# A nanobody against a C-type lectin domain-containing protein

The target was a C-type lectin domain-containing protein from Archelosauria, possibly a single domain of it.

Target sequence: CPMDWRLHGDKCYWVSREYKTWNESHSDCITRGSQLLVMQDREELEALQDLTQGRAQFWVGLSCPSPGKAWTWLDGSQLDPTPQLLVPRLAEGNSCGVVRGNRIHSQSCSSALQWICQRD

Starting nanobody (VHH): EVQLVESGGGVVQPGGSLRLSCAASGFTLSTYTMYWYRQAAGIERELIAAISFIGLRAYVDSVKGRFTISRDNSENTMYLQMNSLRAEDTGLYYCARYNPHRYGRRLSSSSRYSWGQGTLVTVSS

Predicted starting complex, target first:
């Protein structure tokens, strides 16, 4: 992994100290040769808890840009409706996904939050 | 079967321009996050540009302002317009699709992206 990035499994993770909107955070990850975090399972969320401790919220690569559209990760996967999610219902439309503690929540995509980048 | 075929590479003088194409088959390109990477000899592939499925475009600093990523949904094709080319832009250019996972079924790093075969860009005087 690059300097200041955390290795877990076959991914490297970086957590911002700055605050940006979801779009700006996505672009920042790209400038670092990376992208916003796409969580593929619960083990990944649990592995990152020491980086995301406390009450802070962190953007991840999950969004629901329009009413009536499914919540979708940046890799095109729809958010699985199974009980693996810790928050059973997220806002619809113009909302983006965040991690707080060990749960996924939603926030307005225009909010300024910290974010998590991933790379291989 | 997912296929990505790059074209448009060639030899160009410094300051010149090229437009690369990435023709996709087996999937609808506009519903996926797509990337351009390049690989210089003896170096690992590096990300240079991305276009997300919602249309957000982003670039690494070394190409920002010179390269433009775009797509044409009617032709199922992504493009990279490269202007003001420099010798350090020489390399193989690949397009890639970010592959969808299923929650609880982890994709390894080797399976996380689908790659094309690359198109060579040579910038020399």
């Amino acid at each position: 992994c690059p300097m200041d990035w955390r290795l877990h499994g076959d991914k490297c993770y970086w957590v911002s100290r700055e605050y940006k909107t979801w779009n700006e955070s996505h672009s920042d990850c790209i400038t670092r040769g990376s992208q916003l975090l796409v969580m593929q399972d619960r083990e990944e969320l649990e592995a990152l808890q020491d980086l995301t401790q406390g009450r802070a919220q962190f953007w991840v690569g999950l969004s629901c840009p329009s009413p009536g559209k499914a919540w979708t990760w940046l890799d095109g996967s729809q958010l699985d409706p199974t009980p693996q999610l810790l928050v059973p219902r997220l806002a619809e439309g113009n909302s983006c996904g965040v991690v707080r503690g060990n749960r996924i929540h939603s926030q307005s995509c225009s909010s300024a939050l910290q974010w998590i980048c991933q790379r291989d | 079967e997912v296929q990505l075929v790059e074209s448009g590479g060639g030899v160009v003088q410094p300051g010149g321009s090229l437009r690369l194409s990435c023709a996709a088959s087996g999937f609808t390109l506009s519903t996926y996050t797509m990337y351009w990477y390049r690989q210089a000899a003896g170096i690992e592939r590096e990300l240079i540009a991305a276009i997300s499925f919602i249309g957000l475009r982003a670039y690494v600093d070394s190409v920002k302002g010179r390269f433009t990523i775009s797509r044409d949904n009617s032709e199922n094709t992504m493009y990279l317009q490269m202007n003001s080319l420099r010798a350090e832009d020489t390399g193989l250019y690949y397009c890639a699709r970010y592959n969808p996972h299923r929650y609880g079924r982890r994709l390894s790093s080797s399976s996380r992206y689908s790659w094309g075969q690359g198109t060579l860009v040579t910038v020399s005087s």

The site spanned the target's helix from Trp22 to Thr31, the stretch from Gly33 to Glu44, the loop from Thr72 to Ser77, and residues near both termini. Numbering is sequential along each chain and follows no antibody scheme. All structures and outcomes were computed, and none was measured.

Mutations refer to the binder. Each design was made from, and compared with, the best one so far, called the baseline.

## CDR1 and CDR3

Design 1, T33H+Y113N, was predicted to come out far behind the starting baseline. Thr33 in CDR1 had hydrogen-bonded to the backbone of target Leu74, and Tyr113 in CDR3 to target Gln35. The mutant could not be placed reliably on the target. Both bonds may depend on side-chain size, but the two effects were not separated.

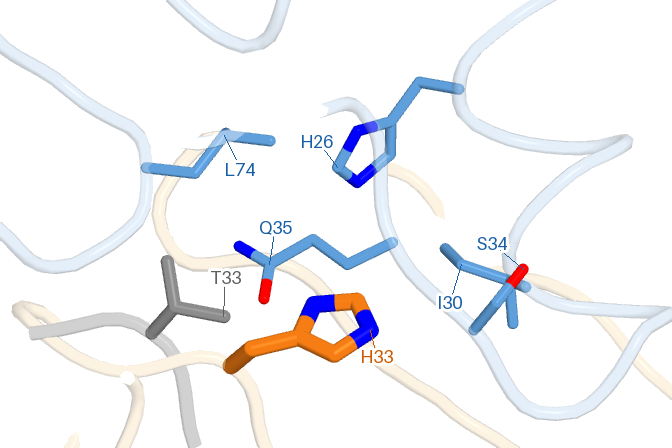
T33H near target His26, Ile30, Gln35 and Leu74, with the old side chain gray, the new one orange and target residues blue. Only one of the repeated predictions is pictured each time, with dashes for its possible hydrogen bonds; the discussion ignores those that don't recur across predictions.

With Y103W, design 2, predicted binding stayed about the same. Tyr103 in CDR3 had rested against target Gln40, Asp41 and Asp80 and hydrogen-bonded to the Arg42 backbone. The larger tryptophan covered target Met39 through Arg42 and reached Leu85, while binder His101 lost its packing against target Ser77. The broader surface perhaps just offset the losses, and the baseline was unchanged.

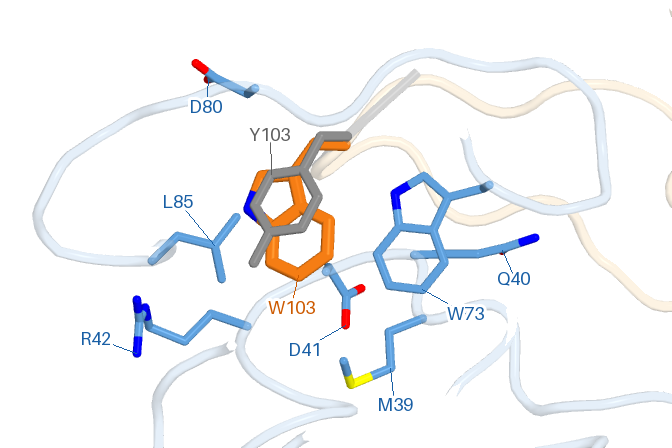
Y103W beside target Met39 through Arg42, Asp80 and Leu85.

Design 3, R112Y, was likely very detrimental to binding. Arg112 in CDR3 had formed salt bridges with target Asp10 and Asp120, despite lying against the like-charged Lys11. The mutant had no dependable pose, possibly because nothing in this background made up for the lost charge pairing.

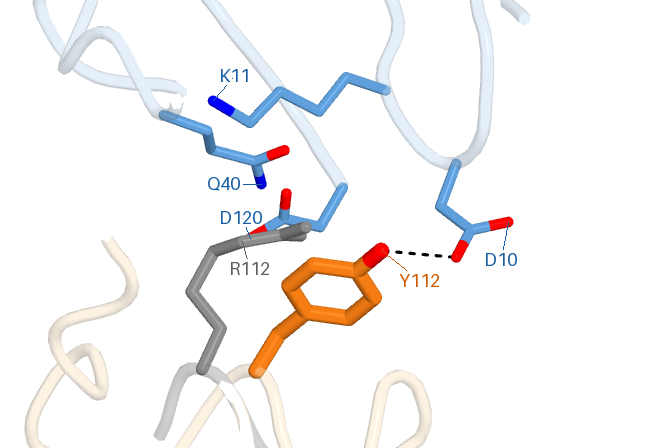
R112Y among target Asp10, Lys11, Gln40 and Asp120.

Design 4, N99H+H101N+G104H, was expected to fall far behind the baseline. In CDR3, Asn99 had only grazed target Asp75, but His101 had hydrogen-bonded to target Asp75, Ser77 and the Met39 backbone while packing against Gln40 and Trp73. Binder Gly104 had paired backbone to backbone with target Gln40. No convincing complex emerged. Disruption of this network was a plausible cause, though no single mutation could be blamed.

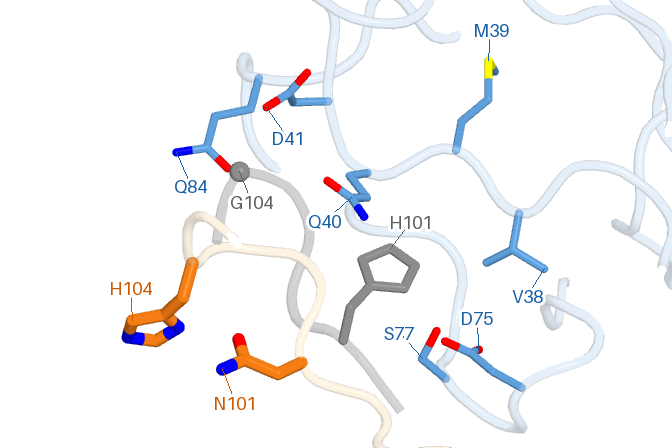
H101N+G104H with target Met39, Gln40, Asp75 and Ser77.

With Y103W+S109Y+R112Y, design 5, modelled binding went up, and this became the baseline. Binder Trp103 repeated its earlier contacts, and His101 again lost packing against target Ser77. Binder Ser109 had lain against target Asp10 and Asp120. Tyrosine there kept the backbone hydrogen bond to Asp10, packed against Lys11, Arg119 and Asp120, and hydrogen-bonded to Gln35. Binder position 112 traded its salt bridges for hydrogen bonds and packing with target Lys11 and Gln40.

Alone, Y103W had been neutral and R112Y very harmful, so the gain apparently depended on context. Tyr109 may have supplied the support that Tyr112 needed, but S109Y was never tried alone.

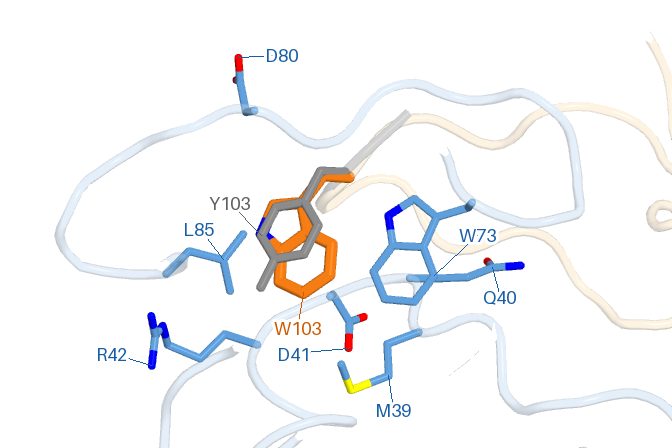
Y103W with target Met39 through Arg42, Trp73 and Leu85.

## The CDR3 loop and the edge of CDR2

Design 6, Y59R+G104R, was predicted to be strongly harmful to binding and gave no reliable pose. Tyr59 in CDR2 had only brushed target Ile30 and Thr31, whereas Gly104 had made the backbone bond to target Gln40. That close approach may leave little room for a side chain, although both replacements of Gly104 came with other mutations.

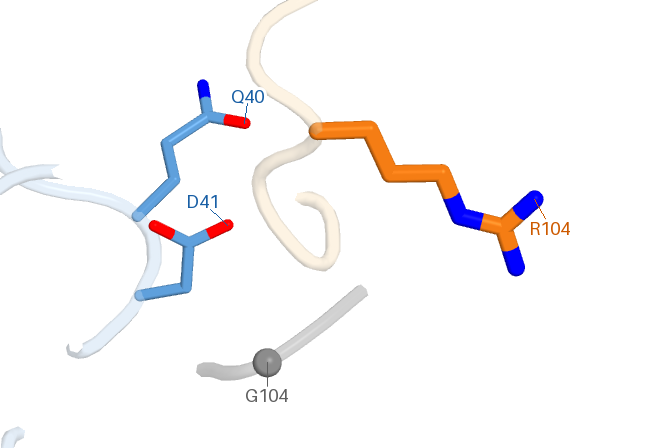
G104R, laid onto the earlier design's pose, near target Gln40 and Asp41.

Design 7, H101T+W103I, was expected to trail the baseline by a wide margin. Binder His101 had linked target Met39 with Asp75 and Ser77, and Trp103 had covered target Met39 through Arg42. The mutant's placement was uncertain. Smaller, beta-branched side chains probably could not span the same surfaces as the rings.

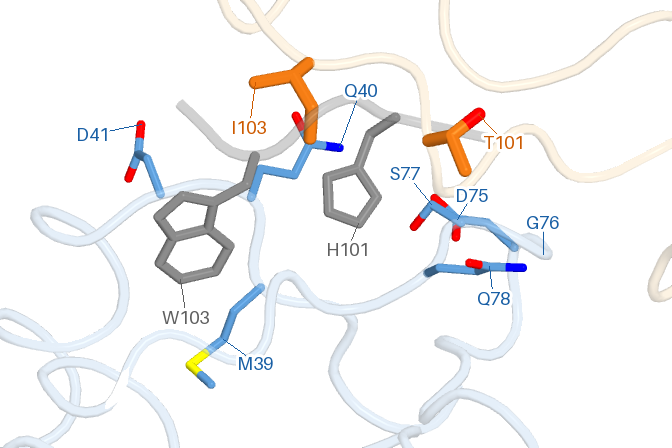
H101T+W103I, laid onto the earlier design's pose, with target Met39, Gln40, Asp75 and Ser77.

With S108P, design 8, computed binding rose, and the mutation joined the baseline. Serine and proline alike made only glancing contact with target Asp10. Binder Ile54 lost its packing against target Trp22, and binder Tyr112 its hydrogen bond to target Gln40. The contacts did not explain the gain, though proline restricts the backbone and may have steadied CDR3.

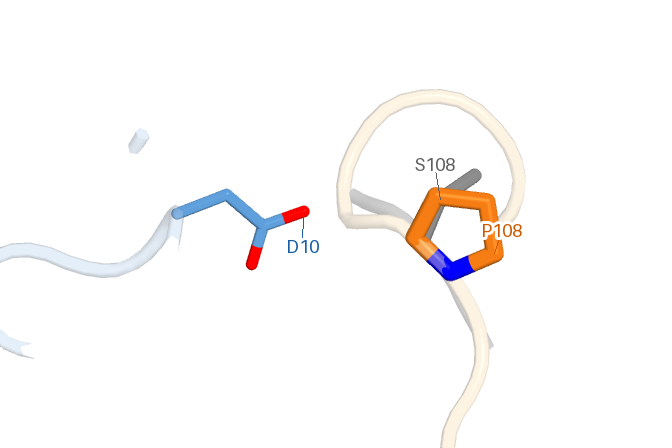
S108P beside target Asp10.

## CDR2 and CDR3 around target Leu74 and Lys11

Design 9, F53I, was likely very damaging to binding. Phe53 in CDR2 had packed against target Thr72 and Leu74, while isoleucine merely skimmed Trp73, Leu74 and Gly76. Close fit against this loop seemed to matter more than hydrophobicity alone.

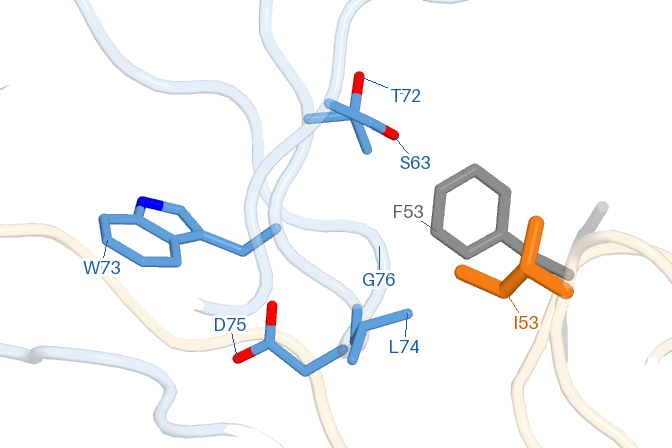
F53I beside the target loop from Thr72 to Gly76.

Design 10, F53N+Y98R+Y112R, was predicted to finish far behind the baseline. Asn53, unlike Phe53, held no stable contact. Tyr98 in CDR3 had packed against target Val38, Leu74 and Asp75 and hydrogen-bonded to Gln118. Arginine kept only the Asp75 packing and formed a salt bridge with Asp120, close to the positive Lys11.

Binder Arg112 left target Lys11 and Gln40 to pair with Asp10 and Asp120. Binder Tyr113 gained a hydrogen bond to target Asp120, but Tyr109 lost its hold on target Asp10, Lys11 and Arg119. The new charge pairs apparently could not replace the aromatic contacts.

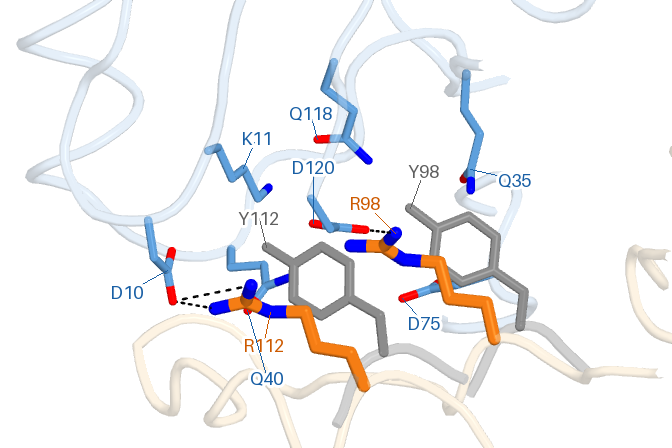
Y98R+Y112R among target Asp10, Lys11, Asp75, Gln118 and Asp120.

With Y98R+Y109R, design 11, predicted binding dropped sharply. Arg98 again exchanged most of the tyrosine's contacts for a salt bridge with target Asp120, near Lys11. Arg109 gave up the ring's packing and hardly reached target Asp10 and Asp120, while binder Tyr112 shifted to those residues from target Lys11 and Gln40. This suggested that positions 109 and 112 influenced each other's placement.

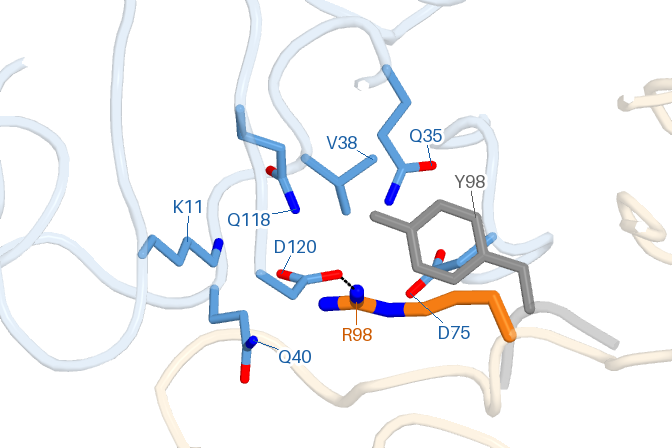
Y98R with target Lys11, Val38, Asp75, Gln118 and Asp120.

Design 12, R102L, was expected to be highly detrimental to binding. Arg102 in CDR3 had scarcely met target Gln40, yet the leucine variant had no trustworthy pose. Direct contacts did not account for this, and an effect on loop shape or overall charge remained a guess.

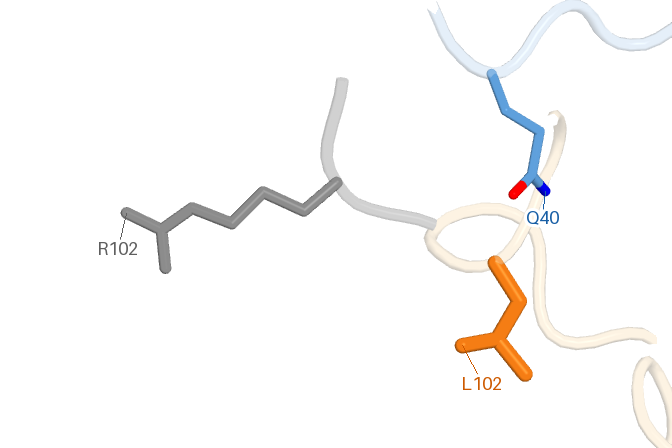
R102L, laid onto the earlier design's pose, beside target Gln40.

Design 13, Y112F, was predicted to come out behind the baseline. Phenylalanine kept the packing against target Lys11 and Gln40 but lost the hydrogen bond to Lys11. Binder Ile54 regained contact with target Trp22, so the missing hydroxyl was the likeliest cause of the decline.

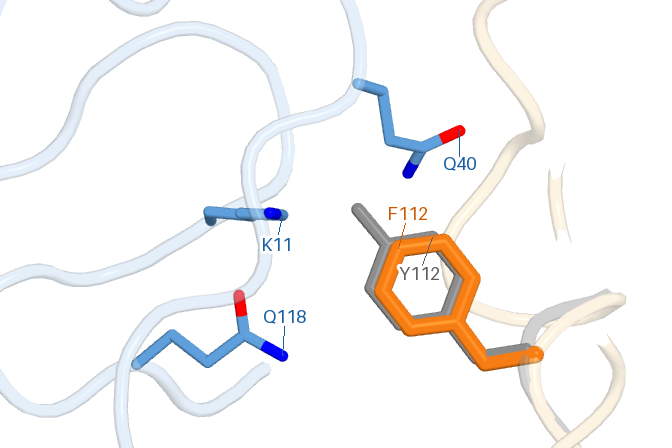
Y112F near target Lys11, Gln40 and Gln118.

With Y98E+Y112R, design 14, modelled binding fell steeply. Glu98 retained only the contact with target Asp75, bringing negative charges together. Arg112 again paired with target Asp10 and Asp120, and binder Tyr109 lost the same contacts as in design 10. Added packing of binder Phe53 and Ile54 against target Trp73 and Trp22, respectively, evidently did not compensate.

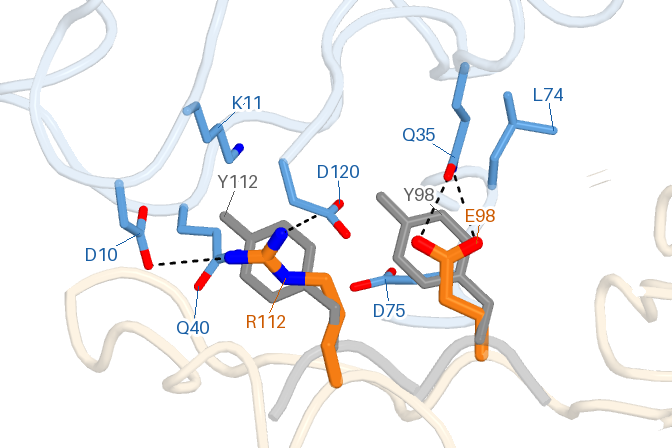
Y98E+Y112R with target Asp10, Lys11, Leu74, Asp75 and Asp120.

Design 15, F53N+R57I, was likely beneficial for binding, and both CDR2 mutations were kept. Asn53 gave up target Thr72 but stayed against Leu74 and hydrogen-bonded to the Trp73 backbone. Position 57 only grazed target Ser27, before and after, while binder Ile54 and Leu56 gained packing against target Trp22. An amide suits an exposed loop backbone, but Asn53 had made no such bond in design 10, so the credit belonged to the pair.

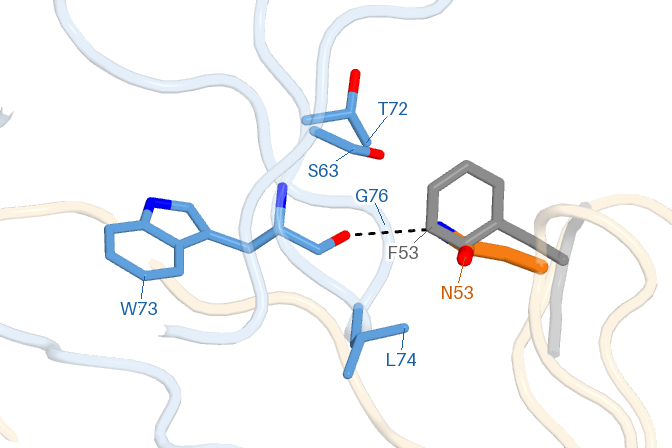
F53N beside target Thr72, Trp73, Leu74 and Gly76.

## The whole interface

Design 15 was the best overall, with far better predicted binding than the start. It carried F53N+R57I+Y103W+S108P+S109Y+R112Y.

Final sequence: EVQLVESGGGVVQPGGSLRLSCAASGFTLSTYTMYWYRQAAGIERELIAAISNIGLIAYVDSVKGRFTISRDNSENTMYLQMNSLRAEDTGLYYCARYNPHRWGRRLPYSSYYSWGQGTLVTVSS

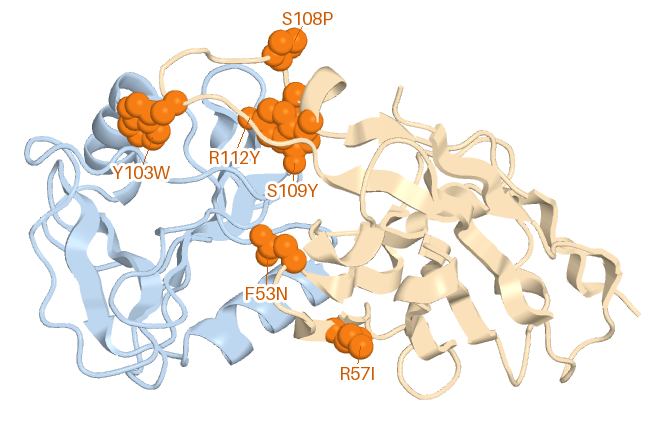
The final complex, with the target pale blue, the binder pale orange and side chains that differ from the start as orange spheres.

The predictions favored an interface carried mainly by CDR3, through rings that both pack and hydrogen-bond. These were Tyr98 against target Val38, Leu74 and Gln118, His101 between target Met39 and the Asp75 loop, and Tyr109 together with Tyr112 around target Lys11. They also favored tyrosine or tryptophan at binder position 103, glycine at 104, and Arg102 and Pro108 despite their slight contact. In CDR2, they favored nonpolar packing on the target's Trp22 helix and a close fit to target Leu74, from Phe53 or, better, Asn53 accompanied by Ile57.

The predictions argued against isoleucine at 53, leucine at 102, removing the Tyr112 hydroxyl, and introducing Tyr112 alone. Charges at 98 or 109, smaller residues at 101 and 103, bulk at 104, and replacement of Thr33 and Tyr113 were also disfavored, though only tested in combinations. Despite the site's acidic residues, added salt bridges did not make up for lost aromatic packing in these models.